# Fitting a minibinder to a DUF2147 domain

How do you grip a surface that is both greasy and charged? This site on a DUF2147 domain-containing protein from the PVC group of bacteria sets hydrophobic side chains beside lysines, arginines and exposed backbone. A binder that covers it displaces water, and must make up for any polar interactions that go with it.

The target sequence is: MKNFLLFTSFFLLILCQGFAGEEITGFWKTINEKTGRAECTIAIYEYQGKYYGRIVATFDEQGEIADTIDHPHDRAPAVLGNPYYAGLDIIWNLQKKGNKYTNGKILDPEKGRVYGAELWRQDDNLVVRGKLLCFGRNQIWLPVNEEELSGLFTQANLPAFIPNIPKVK

The starting minibinder, 78 residues long, is: GLDGLSIDELKARARALAREAAERHFDEADPELLERLLDRLAAEGPDAMRKMVRFLVTIIENGEPDPDQEELDEYLEN

This is the structural model for those sequences.
């Protein structure tokens, strides 16, 4: 009995690792490269075979949660309609091609700039590449654990995500 | 200024600026893609090439584009 359960669990872990290690859906922290502090939590979600990213929380300079979708405060004036940052889609139209997600776009909502986007997993982390013409720059986003998600739970109904692609001013 | 430069001189200027932009602000640059972009812009004419050169100067200064990039995008993609 015990050996059978251990064998079954081991077998299931092997199967899940192959797929889980490539998936980008979930919650990720963006990291300020200068300070090492989290700036936002992003939900990466799938809709109709493509992949998107939405700001679900922001952090202040002290590292505390500032905005959430159900308690938003700051607006993005560079985006048409001056939407709140919390709730704004900033990644859209990624297509899974092997272990990478390509042909998407990423928005810098503070500056109102749109770049090409490619995303892929690197170990437990997410590599986010912004592309501008022939240039590329990578960021590393960190996974968000369940305890951190519980702190955001007042707005955690995320399976109903429908994309709203932003337009810059 | 740029008004007196030939298409070939503008392309050479753009290559040098792209190299500098990549060294200052980016992890990589694709040289084959750069040449394809420059060829497309050259086919549009010297005004498009001058916009590319100005755009690259802005990238070198700021590490990112400014509002003028939208005009350049009209030549390069939908």
């Amino acid at each position: 009995m015990k050996n059978f359960l251990l064998f079954t669990s081991f077998f299931l872990l092997i199967l899940c690792q192959g797929f889980a290690g490539e998936e980008i859906t979930g919650f990720w922290k963006t990291i300020n490269e200068k300070t090492g502090r989290a700036e936002c939590t992003i939900a990466i979600y799938e809709y109709q075979g493509k992949y998107y990213g939405r700001i679900v929380a922001t952090f202040d300079e002290q590292g505390e949660i500032a905005d959430t979708i159900d308690h938003p405060h700051d607006r993005a004036p560079a985006v048409l309609g001056n939407p709140y940052y919390a709730g704004l889609d900033i990644i859209w139209n990624l297509q899974k091609k092997g272990n990478k997600y390509t042909n998407g776009k990423i928005l810098d909502p503070e500056k109102g700039r749109v770049y090409g986007a490619e995303l892929w997993r690197q170990d437990d982390n997410l590599v986010v590449r912004g592309k501008l013409l022939c240039f590329g720059r990578n960021q590393i986003w960190l996974p968000v654990n369940e305890e951190e998600l519980s702190g955001l739970f007042t707005q955690a109904n995320l399976p109903a995500f429908i994309p709203n692609i932003p337009k810059v001013k | 200024g740029l008004d007196g430069l030939s298409i070939d001189e503008l392309k050479a200027r753009a290559r040098a600026l792209a190299r500098e932009a990549a060294e200052r602000h980016f992890d990589e640059a694709d040289p084959e893609l750069l040449e394809r972009l420059l060829d497309r812009l050259a086919a549009e004419g010297p005004d498009a090439m001058r916009k590319m050169v100005r755009f690259l100067v802005t990238i070198i200064e700021n590490g990112e584009p400014d509002p003028d990039q939208e005009e350049l995008d009209e030549y390069l993609e939908n």

Every structure and binding outcome here is computed rather than measured. Each mutant is made from the best design so far, called the working design, and compared with it. All edits are to the binder.

## 1. A29L and L56Y

Do A29L and L56Y together impair binding? No, predicted binding is about the same. In the binder's strand, L29 keeps alanine's contact with target F135 and adds C134, while Y56 in helix 3 meets F135 as leucine did. Binder I59 and Q69 also gain contacts, but the extra touching brings no clear benefit, and neither edit is kept.

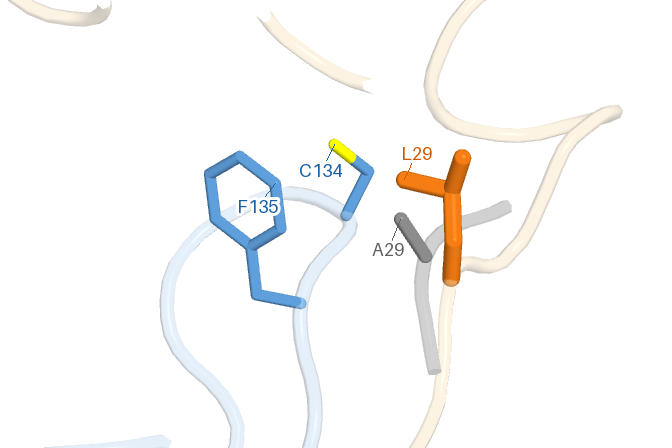
A29L beside target C134 and F135, with the old side chain in gray, the new one in orange and target residues in blue. Each close-up shows one of several predicted models, with close polar atoms joined by dashes; the description keeps to bonds found in a majority of the models.

## 2. E28I

Does binding go down after E28I? Yes, it is predicted to fall. This strand position keeps its backbone hydrogen bond to target G136, but isoleucine can only lean against target R129, where glutamate forms a salt bridge. The lost charge pairing is the likely cost, and E28 stays.

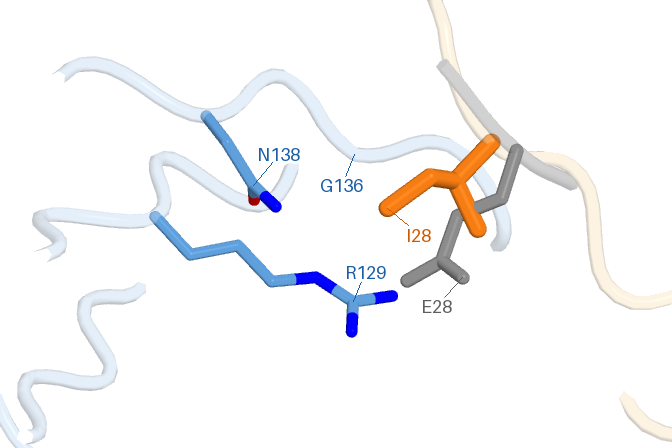
E28I with target R129, G136 and N138.

## 3. E64M

Does E64M loosen the binder's hold? Yes, the modelled hold weakens. This loop residue trades a salt bridge with target K111 for a backbone hydrogen bond to R113 and contact with Y115 and L132. Meanwhile, binder F55 leaves target L132, and binder P65 stops resting against R113. Methionine's gains apparently fail to cover these losses, and the edit is dropped.

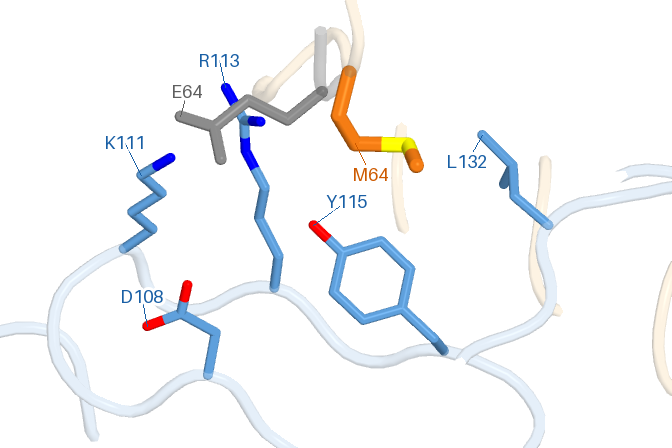
E64M among target D108, K111, R113, Y115 and L132.

## 4. D27I

Which way does affinity move with D27I? Downward, in the prediction. In the binder's strand, D27 pairs backbone to backbone with target G136, lies against R137 and hydrogen bonds to the backbone of N138. Isoleucine exchanges all this for contact with target F135, which binder A22 and F26 lose. A branched hydrocarbon seems a poor match for this polar seam, so D27 remains.

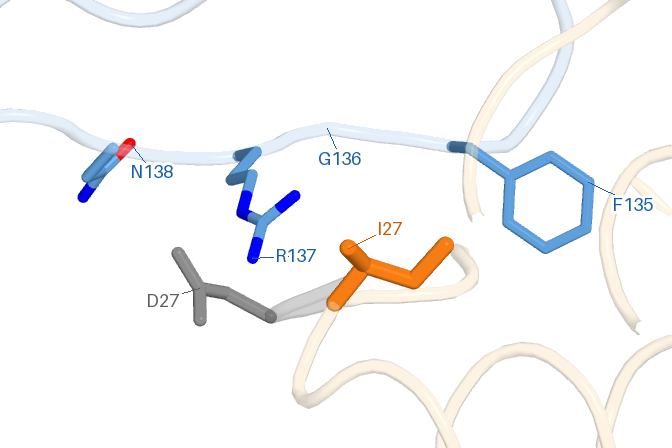
D27I alongside target F135, G136, R137 and N138.

## 5. F26I

Does F26I impair binding? Yes, the prediction is far worse. From the loop before the binder's strand, F26 spreads across target F135, G136 and R137. The mutant cannot be placed reliably on the target, so its contacts are unknown. A broad, flat ring plausibly provides coverage that isoleucine cannot, and F26 stays.

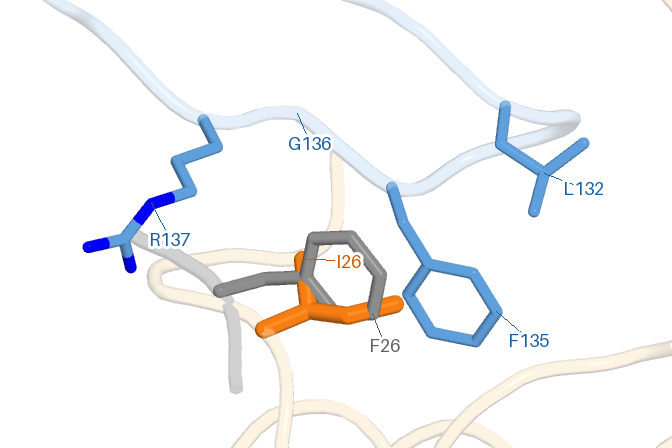
F26I near target L132, F135, G136 and R137.

## 6. P65A

After P65A, does binding fall? Yes, computed binding goes down. Alanine preserves this loop position's backbone hydrogen bond to target R113 and its contact with L132, but no longer nestles against R113. New contacts from binder Q69 and L76 do not compensate. Proline, whose ring may supply both surface and stiffness, is retained.

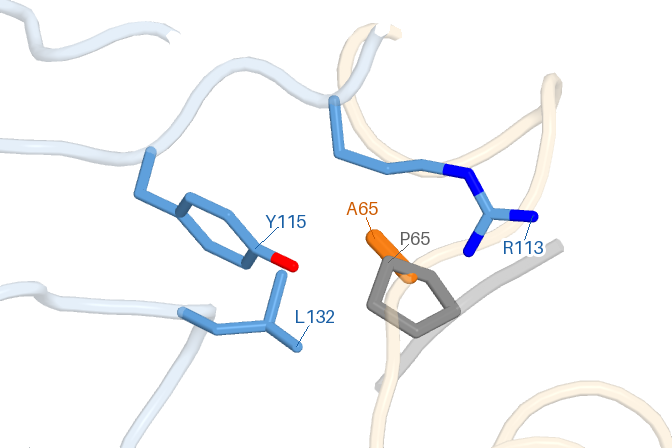
P65A with target R113, Y115 and L132.

## 7. D27S

Does D27S reduce the hold on the target? Yes, the predicted hold is weaker. Serine maintains the strand's backbone pairing with target G136 but loses the contact with R137 and the hydrogen bond to N138. With isoleucine and serine both falling short, aspartate's particular shape and charge probably matter beside that arginine. The working design is unchanged.

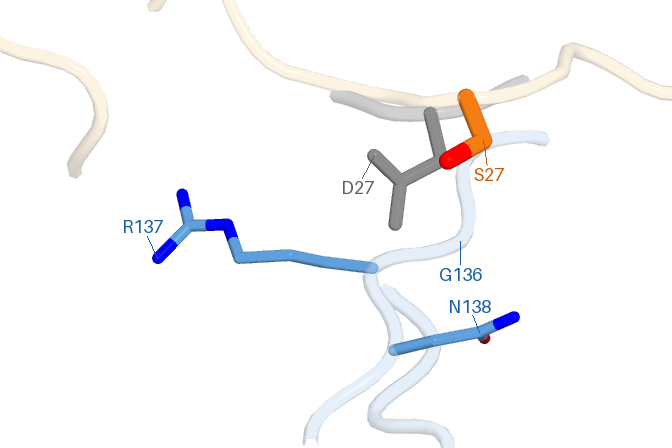
D27S beside target G136, R137 and N138.

## 8. L33K

Where does L33K take affinity? Essentially nowhere, as modelled. In helix 2, lysine keeps leucine's contact with target C134, and also touches L133 and hydrogen bonds to its backbone. However, it brings a positive charge close to target K131. The gains and the repulsion may cancel, and the edit is not carried forward.

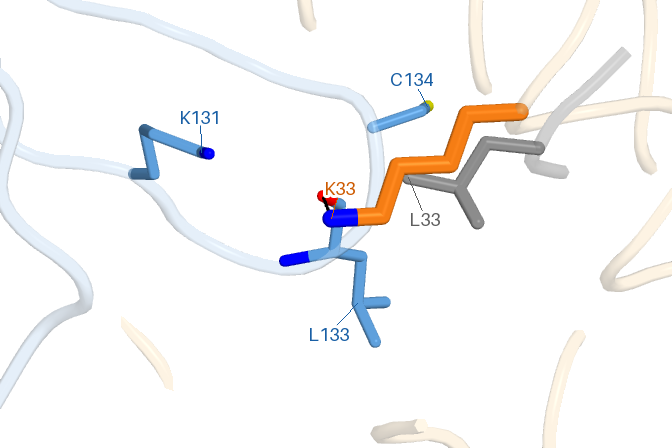
L33K near target K131, L133 and C134.

## 9. Q69M

Does Q69M harm binding? No, predicted binding is left intact. Neither glutamine nor methionine makes a lasting contact with the target from this helix 4 position, which probably explains the indifference. The working design keeps Q69.

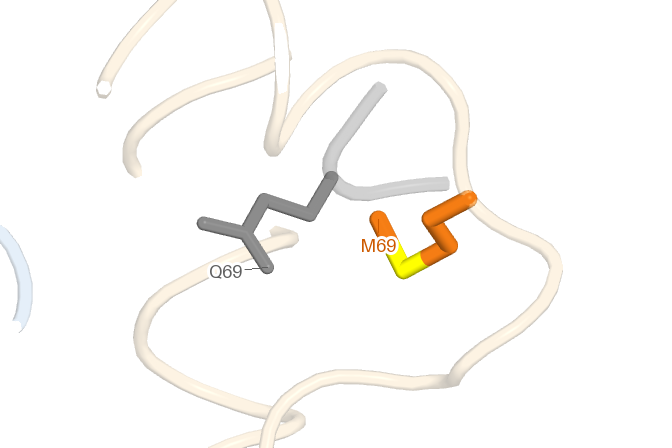
Q69M with the old binder laid onto the new pose and no target residue close enough to draw.

## 10. E64Y

Does binding drop with E64Y? No, it is predicted to rise instead. Tyrosine gives up the loop's salt bridge with target K111, settles against R113, V114, Y115 and L132, and hydrogen bonds to the backbone of V114.

The binder also shifts. Its N62 replaces P65 in hydrogen bonding to target R113, its I59 reaches F135 and its Y75 meets L133, while its F55 loses contact. The ring seems to repay the lost salt bridge in a way methionine does not. E64Y joins the working design.

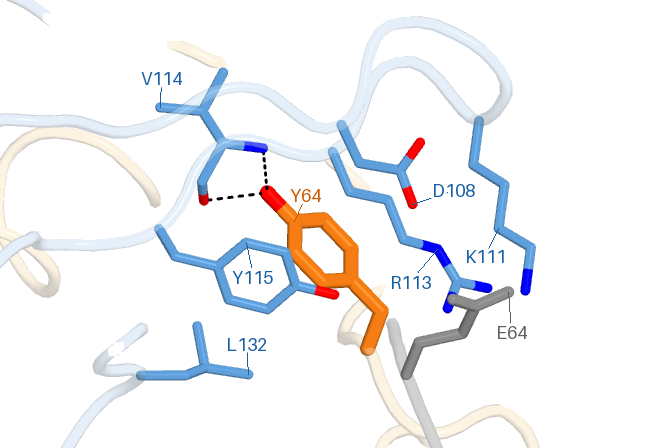
E64Y among target D108, K111, R113, V114, Y115 and L132.

## 11. A21F

Does A21F weaken the grip? Yes, the computed result is far worse. A21 in helix 1 sits against target F135, and with phenylalanine there, no trustworthy binding arrangement emerges. The likeliest reading is that this spot has room for a methyl group but not a ring. A21 stays.

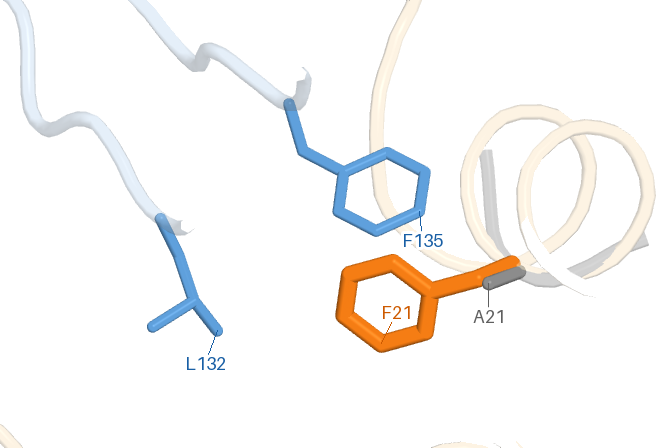
A21F laid onto the earlier design's pose, beside target L132 and F135.

## 12. E28D

In which direction does E28D move affinity? Upward, by prediction. Aspartate keeps the strand's salt bridge to target R129 and its backbone hydrogen bond to G136, so the contacts alone do not explain the gain. Unlike isoleucine, it preserves the charge, and its shorter side chain may give up less freedom on binding than glutamate's. E28D is carried forward.

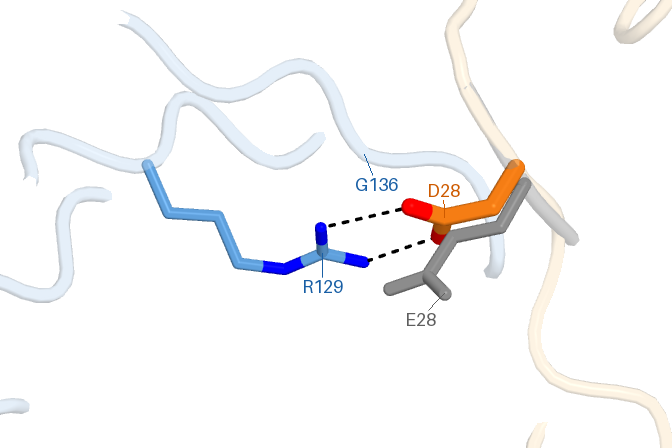
E28D with target R129 and G136.

## 13. G63W

Is binding impaired by G63W? Yes, severely, in the model. This loop glycine only grazes target R113, Y115 and L132, whereas tryptophan leans on K111. Binder F55 regains target L133, but binder Y64 loses Y115 and L132, and binder I59 loses F135. The loop may need glycine's small size or backbone freedom to seat Y64, and the edit is discarded.

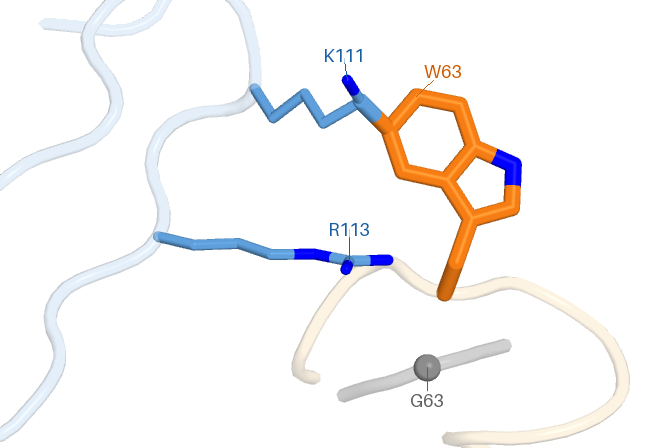
G63W near target K111 and R113.

## 14. M52R

Does binding decline after M52R? Yes, predicted binding falls sharply. Both side chains touch target L133 from helix 3, so the contacts offer no direct explanation. One possibility is the cost of pulling a charged group out of water to sit beside a leucine. M52 remains.

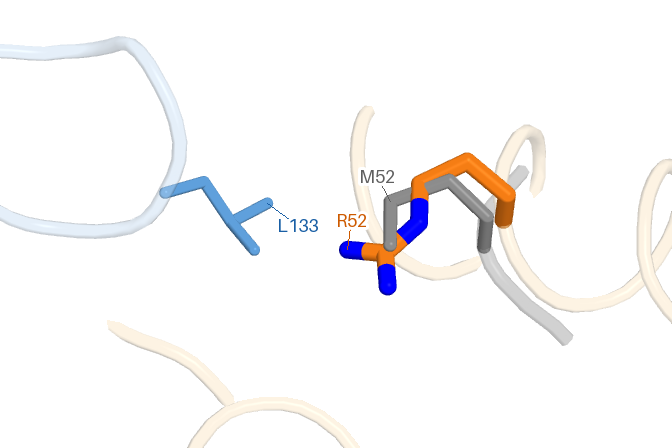
M52R beside target L133.

## 15. Y64D

Does Y64D reduce the binder's hold? Yes, the hold is expected to weaken. Aspartate restores the loop's salt bridge with target K111 but surrenders tyrosine's contacts with R113, V114, Y115 and L132. Binder F55, I59, N62 and P65 revert toward their starting roles. This supports the idea that the ring is worth more here than a charge pair, and Y64 stays.

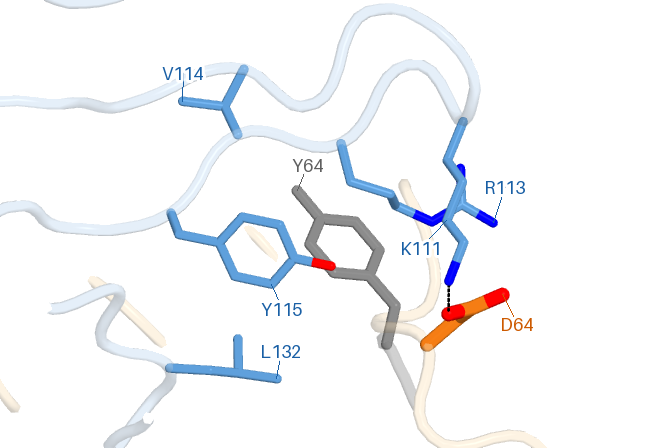
Y64D among target K111, R113, V114, Y115 and L132.

## 16. F55L and D73V

Which way does affinity go with F55L and D73V together? Up, according to the prediction. In helix 3, L55 rests on target L133, where the working design's phenylalanine has no steady contact. In helix 4, D73 only brushes target K105, and V73 just skims L132 and L133.

Binder E77 now touches target L133 and hydrogen bonds to its backbone, though binder Y64 loses L132. A closer fit around L133 may explain the gain, but neither edit can be credited alone. Both are kept.

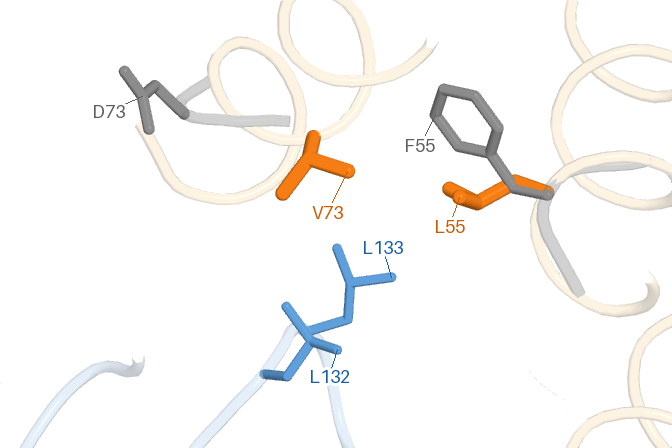
F55L and D73V near target L132 and L133, with the old binder laid onto the new pose.

## What this target wants

The best design overall carries E28D, F55L, E64Y and D73V. It is predicted to bind far better than the start, with a confidently modelled interface.

Its sequence is: GLDGLSIDELKARARALAREAAERHFDDADPELLERLLDRLAAEGPDAMRKMVRLLVTIIENGYPDPDQEELVEYLEN

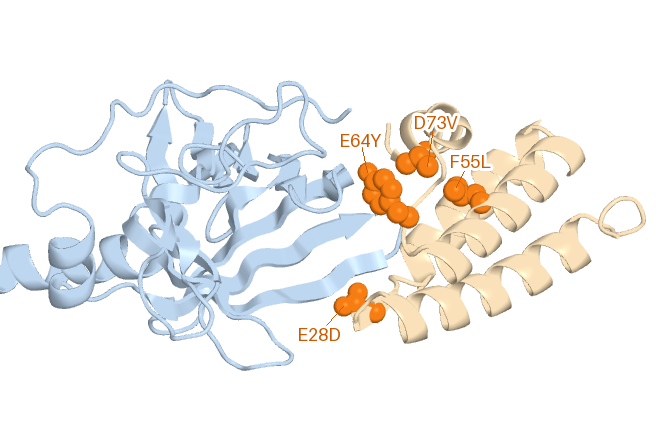
The whole final complex, with the target in pale blue, the binder in pale orange and side chains that differ from the start as orange spheres.

The predictions favor a short binder strand and its neighboring loop pairing with the target's backbone at G136 and C134. Aspartate does best among the residues tried at binder positions 27 and 28, facing target R137 and R129 respectively.

They also favor a fitted hydrophobic surround for the target's greasy stretch. Binder A18, A21, A22, F26, A29, L56 and I59 gather around target F135, with a small side chain preferred at 21 and a ring at 26. Binder L33 and L34 cover target C134, while binder L37, L55 and L76 meet L133. In the binder loop facing target R113, Y115 and L132, the favored combination is glycine at 63, tyrosine at 64 and proline at 65.

The largest predicted penalties come from adding bulk at binder positions 21 or 63, replacing the ring at 26 with isoleucine, and putting arginine at 52. Avoid those, and keep the strand's negative charges.